# Side-chain changes in an antibody Fv against a BrnT family toxin

Target, a BrnT family toxin from Alphaproteobacteria (residues unprefixed): MEFEWDENKRLANIAKHGIDFRIAITVFLAPAALRRSDRNEERWITIGPVRHRLVAVVWTPRGEAKRIISARPARPDEREDYARHVGGHPVG

Starting Fv (heavy chain H:, light chain L:, each numbered sequentially): VH: QVQLVQSGAEVKKPGASVKVSCKASGYSSIFAGIHWVRQAPGQGLEWMGRIYPYLRFTKYAPRLQDRVTMTRDTSTSTVYMELSSLRSEDTAVYYCAREEDVLSGMEYWGQGTTVTVSS VL: DVVMTQSPLSLPVTLGQPASISCKSSQSRFKEVLVFLLNWFQQRPGQSPRRLIYEGSIRASGVPDRFSGSGSGTDFTLKISRVEAEDVGVYYCMQEFYQPLTFGQGTRLEIK

Structure prediction before any mutation:
Amino acid sequence: MEFEWDENKRLANIAKHGIDFRIAITVFLAPAALRRSDRNEERWITIGPVRHRLVAVVWTPRGEAKRIISARPARPDEREDYARHVGGHPVG
Amino acid sequence: QVQLVQSGAEVKKPGASVKVSCKASGYSSIFAGIHWVRQAPGQGLEWMGRIYPYLRFTKYAPRLQDRVTMTRDTSTSTVYMELSSLRSEDTAVYYCAREEDVLSGMEYWGQGTTVTVSS
Amino acid sequence: DVVMTQSPLSLPVTLGQPASISCKSSQSRFKEVLVFLLNWFQQRPGQSPRRLIYEGSIRASGVPDRFSGSGSGTDFTLKISRVEAEDVGVYYCMQEFYQPLTFGQGTRLEIK
């Protein structure tokens, strides 16, 4: 799996959201919800856990790489999308 | 308070299959995965795979993917690991291990299940 | 598969003295992330493994503060500041960033 990003955007994302793209790519290693979010190009939002937080990672394909555009805390509807992918579980 | 209890020891012949269970109790994140790890006598730890019991995500070690199947019964908080076409080199202690949360490593471990494969 | 190479493989230590175990990754791609998915385990004789350290340096619940983890890139270290008799066992590093997840070969700690 290959990743890329604009370095200035990585620094800005840390300043704005407290989330580094370098750790945000771990969202792709675990189960996640996926949304299409096309604008002028093919664009996706992956919603999943990053360091014990639900994070929405916005990315676009670049060949075999994923170009990371932004990473932010998941919105309430995105958290519900994620929860819908995880079935109910009896409390032990 | 999280506990993982595994099924008992098994003795099998080459070519058979074994199915080991792992029942979780106590508080459990619905996002946490269950890993299976084995340890042959006198050897180190080998990761076999991971299942997320409340999702459709399962990942197997490539070396075992043709022979291992991990399933779940969420109504009993139990996961299963089945290994087919057993060989003598599959003799090992098989552990289940649970993450505290997703990608949080293997915080809680079962007691282990000894599987012996002998002619 | 990514190989996690531990050294030493056998570590005799005098009680009360420090111990240090090295773990190195064969893969360096995205190495700046590896530490966040780097774990250490202890396996006492006859017992299941127990997690000591996660995220390279964070002690798991109930782990004494004489255990510490450090490192970055491809190189990681577990230290025990003062070895106690209960520390006898085998220590494993494990990475869960690269697929498949892999353990180091283990370091056997013994009291000399």
């Amino acid at each position: 799996m290959e990743f890329e990003w604009d370095e200035n955007k990585r620094l800005a994302n840390i300043a704005k959201h407290g989330i580094d793209f370098r750790i945000a790519i771990t969202v792709f290693l675990a189960p996640a919800a996926l949304r299409r979010s096309d604008r002028n190009e093919e664009r996706w939002i992956t919603i999943g856990p990053v360091r014990h937080r639900l994070v929405a990672v916005v990315w676009t394909p670049r060949g075999e790489a994923k170009r990371i555009i932004s990473a932010r805390p998941a919105r309430p509807d995105e958290r519900e999308d994620y929860a819908r992918h995880v079935g109910g579980h009896p409390v032990g | 308070q999280v506990q993982l209890v595994q099924s008992g020891a098994e003795v099998k012949k080459p070519g058979a299959s074994v199915k080991v269970s792992c029942k979780a109790s106590g508080y459990s994140s619905i996002f946490a995965g269950i890993h299976w790890v084995r340890q042959a006598p006198g050897q180190g730890l080998e990761w076999m795979g991971r299942i997320y019991p409340y999702l459709r995500f399962t990942k197997y070690a490539p070396r075992l993917q043709d022979r291992v199947t991990m399933t779940r019964d969420t109504s009993t908080s139990t996961v299963y690991m089945e290994l087919s076409s057993l060989r003598s080199e599959d003799t090992a202690v098989y552990y289940c291990a649970r993450e505290e949360d997703v990608l949080s490593g293997m915080e809680y471990w079962g007691q282990g299940t000894t599987v012996t494969v002998s002619s | 598969d990514v190989v996690m190479t531990q050294s030493p493989l056998s570590l005799p230590v005098t009680l009360g003295q420090p111990a240090s175990i090295s773990c190195k990754s064969s893969q360096s791609r995205f190495k700046e992330v590896l530490v966040f998915l780097l774990n250490w385990f202890q396996q006492r004789p006859g017992q299941s493994p127990r997690r000591l350290i996660y995220e390279g340096s964070i002690r798991a619940s109930g782990v004494p503060d004489r255990f510490s983890g450090s490192g970055s890139g491809t190189d990681f270290t577990l230290k025990i500041s003062r070895v106690e008799a209960e520390d006898v066992g085998v220590y494993y590093c494990m990475q869960e960033f690269y697929q498949p997840l892999t353990f180091g070969q283990g370091t056997r700690l013994e009291i000399k």

Every structure and binding outcome described here was predicted by computation, and none was measured.

## Variant 1: H:Y52→R + H:Y54→F

In the starting design's CDR-H2, H:Y52 rested against target P31 and H:Y54 against G87. With both replaced, the Fv was far less likely to bind, by the model.

No reliable complex was predicted. A flexible, charged arginine may have been a poor substitute for a ring beside proline, although the hydroxyl removed from H:Y54 could also have mattered.

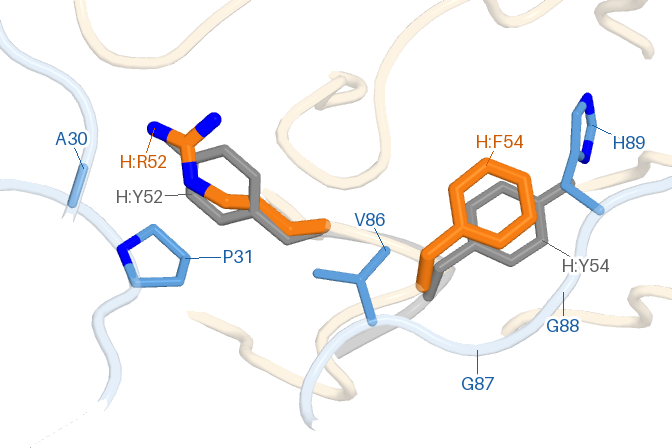
H:Y52→R + H:Y54→F overlaid on the earlier pose near P31, V86 and G87, with old side chains gray, new ones orange and target residues blue. Here and below, any dashes link polar atoms that lie close in one sampled model; the text follows the consensus of the predictions, so the two can differ.

## Variant 2: H:Y52→S + H:F57→D

These changes replaced CDR-H2 rings that both touched P31. Computed binding fell far below that of the starting design.

The model could not place this Fv with confidence. Aromatic faces pair well with proline, so a small serine and a charged aspartate probably left P31 poorly covered. Their separate effects remained unknown.

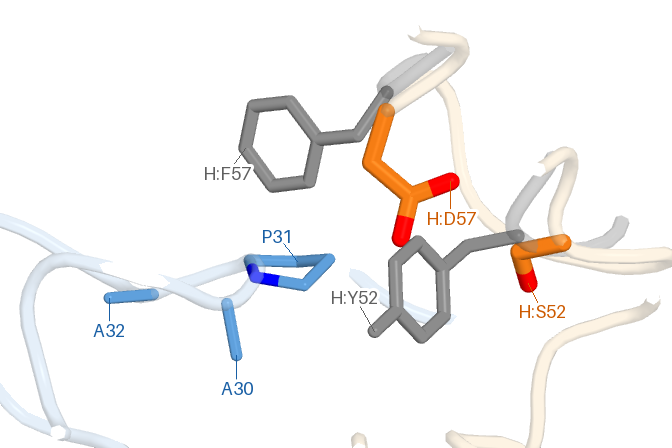
H:Y52→S + H:F57→D overlaid on the earlier pose beside A30, P31 and A32.

## Variant 3: L:L101→P

L:L101, in CDR-L3, had no consistent contact with the target. Computed binding went up with proline, and this variant became the best design so far.

The proline made no steady contact either, but the binding pose shifted. H:F31 gained contact with P49, H:D101 with R51 and L:F36 with R22, while H:Y52 left P31 and H:L55 left P31 and V86. Proline restricts the backbone, so it may have acted indirectly through the shape of the loop.

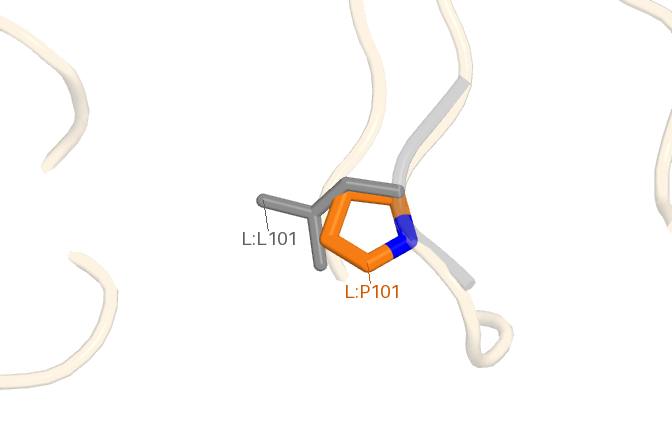
L:L101→P, with the old binder overlaid on the new pose and no target residue near enough to draw.

## Variant 4: H:L103→I

In CDR-H3, H:L103 lay against T26 and L29 and formed a backbone hydrogen bond with R51. The isoleucine variant was, by the model, much less likely to bind than the best design so far.

It yielded no dependable pose. The two residues are alike in size and hydrophobicity, which pointed to shape as the cause. Isoleucine branches next to the backbone, where it may have crowded the loop.

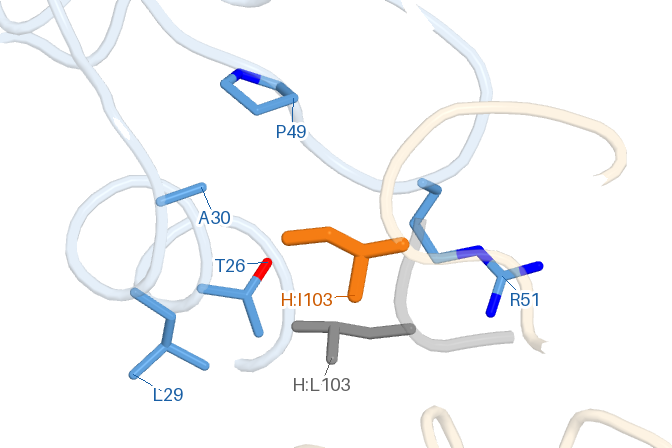
H:L103→I among T26, L29, A30, P49 and R51.

## Variant 5: H:V102→T

The neighboring H:V102 touched P49, and its backbone was hydrogen-bonded to that of R51. Computed binding went down with threonine.

H:T102 still touched P49, but the hydrogen bond was gone. Threonine has nearly the shape of valine, with a hydroxyl in place of a methyl, so the likely cost was putting a polar group against a nonpolar surface.

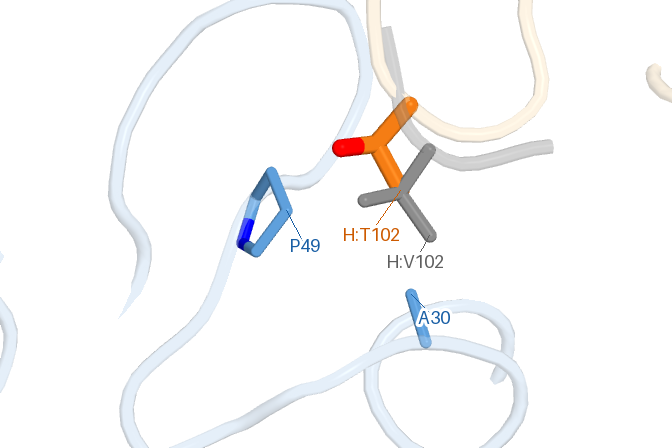
H:V102→T near A30 and P49, with the old binder overlaid on the new pose.

## Variant 6: H:G33→A + L:F30→M

H:G33 in CDR-H1 made no steady target contact, whereas L:F30 in CDR-L1 lay against E2 and F3. Together the changes made the Fv more likely to bind, by the model, and both were carried forward.

L:M30 touched F3 and W5, while H:A33 still had no regular partner. Elsewhere, H:Y52 and H:L55 returned to P31. Flexible methionine may have fitted the target's aromatic residues better than a rigid ring, or alanine may have steadied CDR-H1. Neither change was tested alone.

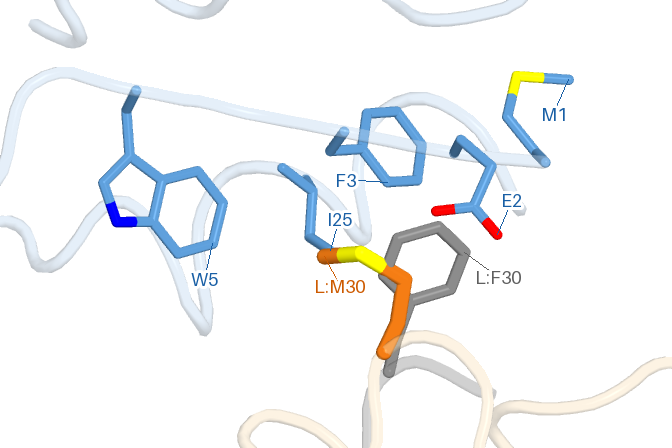
L:F30→M beside E2, F3, W5 and I25.

## Variant 7: H:F31→E + L:F97→M

H:F31 in CDR-H1 sat among P49, H52, L54 and Y82, and L:F97 in CDR-L3 covered I25 and L29. Replacing both rings sent computed binding sharply down.

The prediction gave no trustworthy arrangement of the complex. Burying a glutamate in the largely nonpolar site around H:F31 was a plausible cause, since a carboxylate is costly to remove from water. The methionine could have contributed too.

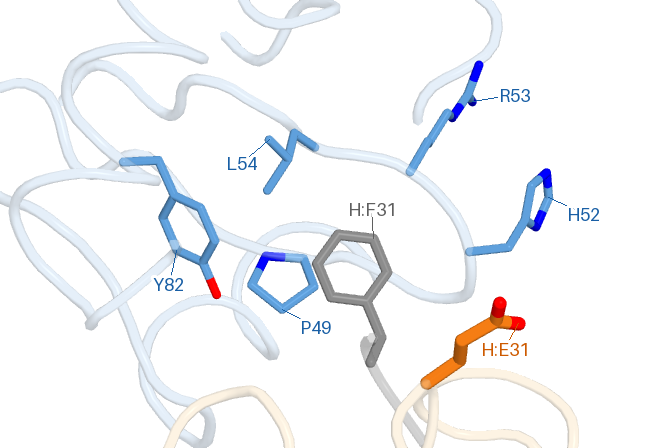
H:F31→E overlaid on the earlier pose among P49, H52, L54 and Y82.

## Variant 8: H:F57→Y + L:M30→F

This variant added a hydroxyl to H:F57, which touched P31, and restored phenylalanine at L:M30, which touched F3 and W5. The model rated it less likely to bind than the best design so far.

H:Y57 stayed on P31, L:F30 met E2 and F3 but not W5, and L:L37 lost contact with T26. This agreed with a preference for methionine near W5, but the accompanying tyrosine prevented a firm conclusion.

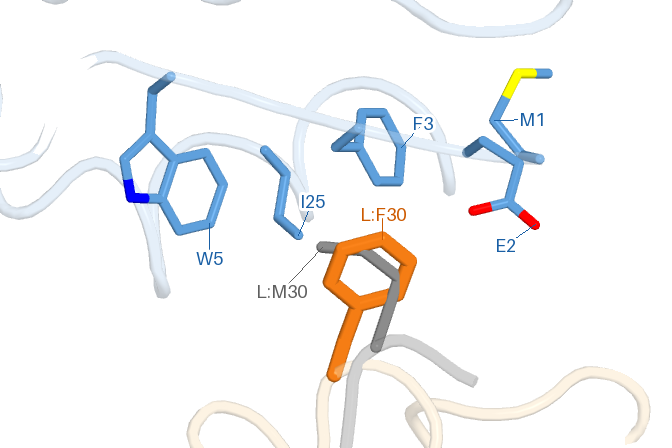
L:M30→F beside E2, F3, W5 and I25.

## Variant 9: L:L37→W

L:L37, in CDR-L1, rested against T26 in a target helix. With tryptophan there, computed binding dropped steeply.

No credible pose emerged from which to read new contacts. The indole ring was probably too bulky for the space leucine had occupied, and may have held neighboring residues away from the helix.

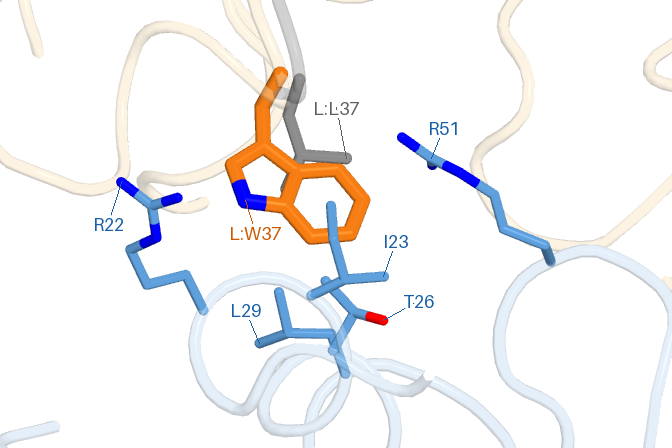
L:L37→W overlaid on the earlier pose near I23, T26, L29 and R51.

## Variant 10: L:E55→Y

L:E55, in CDR-L2, lay against R51 and formed a salt bridge with it. Tyrosine left the Fv far less likely to bind, by the model.

L:Y55 still touched R51, but the salt bridge disappeared, as did a hydrogen bond from H:R50 to the backbone of L29. Contact with the arginine was apparently not enough without the complementary negative charge.

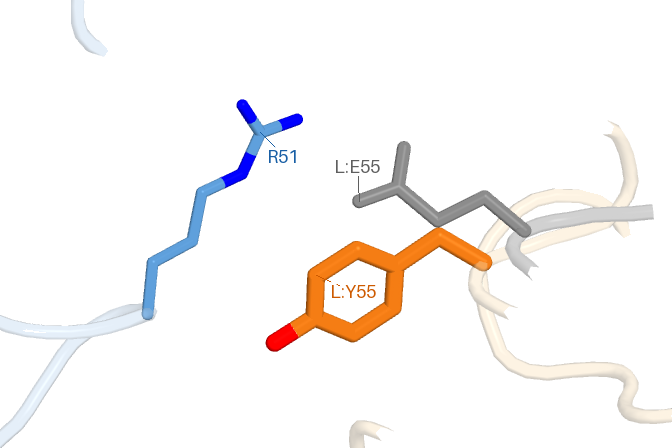
L:E55→Y next to R51.

## Variant 11: L:R29→F

In CDR-L1, L:R29 ran alongside E2 and made a salt bridge to it. Computed binding went down by a wide margin with phenylalanine.

The ring remained against E2 but could not pair with its charge. As in variant 10, an aromatic residue preserved the contact and removed the ion pair, suggesting that charge was the valuable feature at both positions.

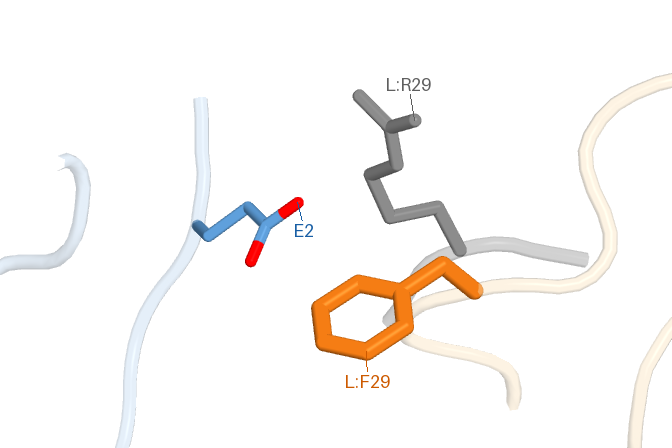
L:R29→F next to E2.

## Variant 12: L:F97→P

L:F97, which covered I25 and L29, was this time changed alone. By the model, the proline variant was much less likely to bind.

Its placement on the target was uncertain. Proline has little of phenylalanine's reach and also constrains the backbone, so it could have uncovered the hydrophobic patch, distorted CDR-L3, or both.

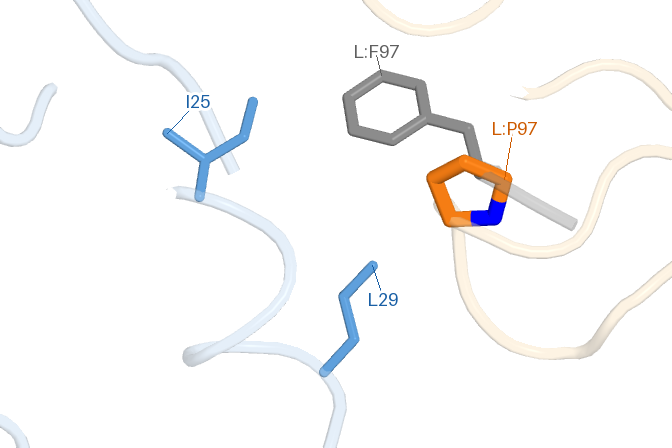
L:F97→P near I25 and L29.

## Variant 13: L:F36→D

L:F36, in CDR-L1, leaned on R22 and I23 and had a backbone hydrogen bond with R51. Aspartate brought computed binding far down.

L:D36 only grazed R22 and I23, and the bond with R51 was lost, although H:D101 gained a hydrogen bond to H52. Despite the nearby arginines, this position seemed to need a broad nonpolar surface, suited to isoleucine and the hydrocarbon part of R22, more than a negative charge.

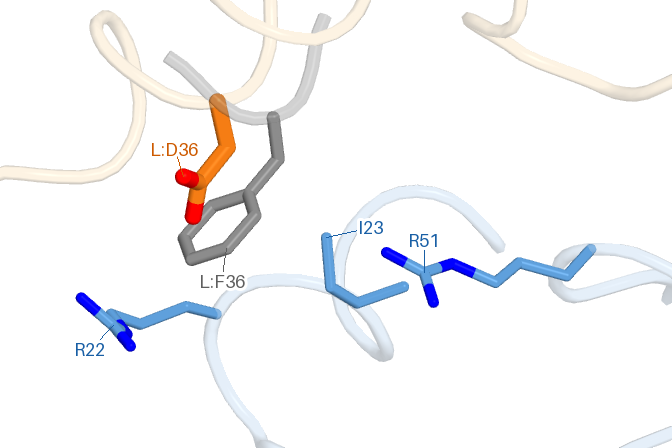
L:F36→D among R22, I23 and R51.

## Variant 14: L:E96→G

L:E96, in CDR-L3, made only glancing contact with L29. Removing its side chain raised computed binding, and the variant became the best design so far.

L:G96 also just brushed L29, and the differences lay elsewhere. H:I30 reached H89, H:Y52 reached A30, and H:D101 formed a hydrogen bond to H52. Meanwhile H:R50 lost its bond to the L29 backbone, H:V102 left P49, and H:L103 left L29. Glycine may have helped by removing a charge near a hydrophobic patch or by letting the loops resettle, but the local contacts did not explain the gain.

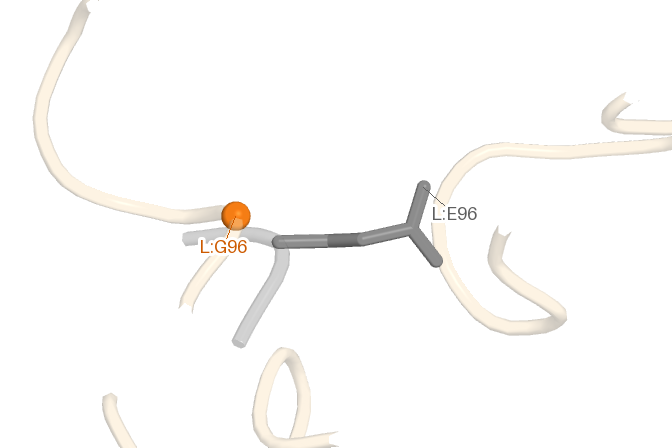
L:E96→G, with no target residue close enough to be shown.

## Variant 15: L:F97→L

In the best design so far, L:F97 now touched F3 and I25. Computed binding was essentially unchanged with leucine, and phenylalanine was retained.

L:L97 lightly touched I25 and L29. L:L37 gained contact with T26, while H:I30 lost H89 and H:F31 lost V91. An aromatic ring thus seemed dispensable here, at least alongside L:G96. The proline in variant 12 had perhaps suffered more from its short reach or backbone constraint than from lacking aromaticity.

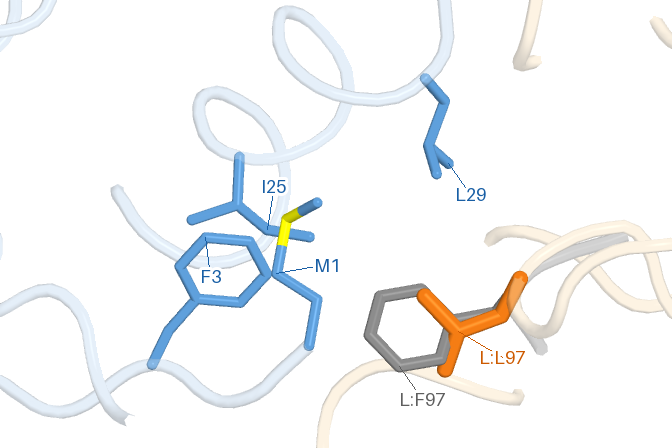
L:F97→L near M1, F3, I25 and L29.

## Variant 16: H:D101→V + H:V102→P

In CDR-H3, H:D101 touched H52 and was hydrogen-bonded to it, while H:V102 now lay against T26 and L29. The double change made the Fv far less likely to bind, by the model.

H:V101 touched R51 and H52 without the hydrogen bond, and H:P102 met A30 and P49. H:R50 regained its bond to the L29 backbone, and L:Q99 gained contact with L29 as L:L37 lost it. The missing bond to H52, a loop reshaped by proline, or both may have outweighed the new contacts.

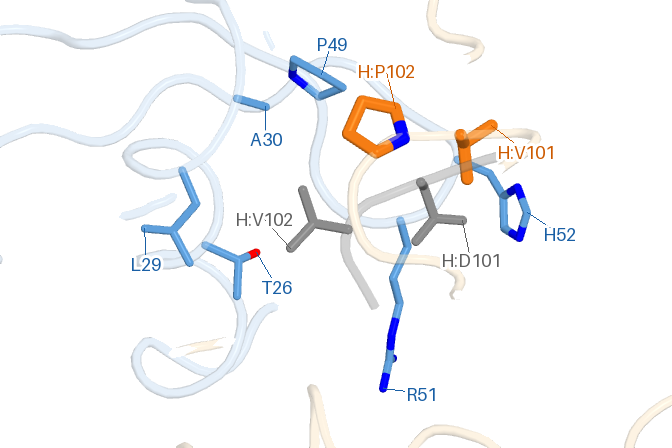
H:D101→V + H:V102→P among T26, L29, A30, P49, R51 and H52.

## The final design: H:G33→A + L:F30→M + L:E96→G + L:L101→P

Variant 14 was the best overall and was, by the model, far more likely to bind than the starting design. Its interface was predicted with confidence. Of its changed residues, only L:M30 lay firmly against the target.

Final sequences: VH: QVQLVQSGAEVKKPGASVKVSCKASGYSSIFAAIHWVRQAPGQGLEWMGRIYPYLRFTKYAPRLQDRVTMTRDTSTSTVYMELSSLRSEDTAVYYCAREEDVLSGMEYWGQGTTVTVSS VL: DVVMTQSPLSLPVTLGQPASISCKSSQSRMKEVLVFLLNWFQQRPGQSPRRLIYEGSIRASGVPDRFSGSGSGTDFTLKISRVEAEDVGVYYCMQGFYQPPTFGQGTRLEIK

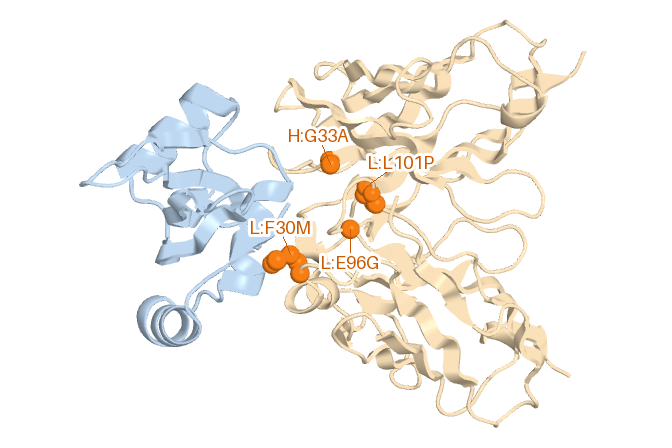
The whole final complex, with the target pale blue, the binder pale orange and the side chains that differ from the start as orange spheres.

## What this target wants from a binder

The predictions favored closely fitted nonpolar side chains along the target's helical stretch from R22 to L29, supplied by H:V102, H:L103, L:V33, L:F36, L:L37 and L:F97. Leucine served about as well as phenylalanine at L:97. They also favored keeping H:F31 against P49, L54 and Y82, the rings of H:Y52 and H:F57 around P31, and L:M30 beside F3 and W5, although that evidence came from paired changes.

Among polar contacts, the model preferred a positive charge at L:29 for E2 and a negative one at L:55 for R51. Less certainly, it preferred a hydrogen-bond partner for H52 at H:101. In CDR-L3 it favored L:G96 and L:P101, which probably acted indirectly.

The changes to avoid, according to the predictions, were trading either salt bridge for an aromatic contact, putting polar groups at H:102 or L:36, adding much bulk at L:37, moving the side-chain branch at H:103, and placing proline at L:97.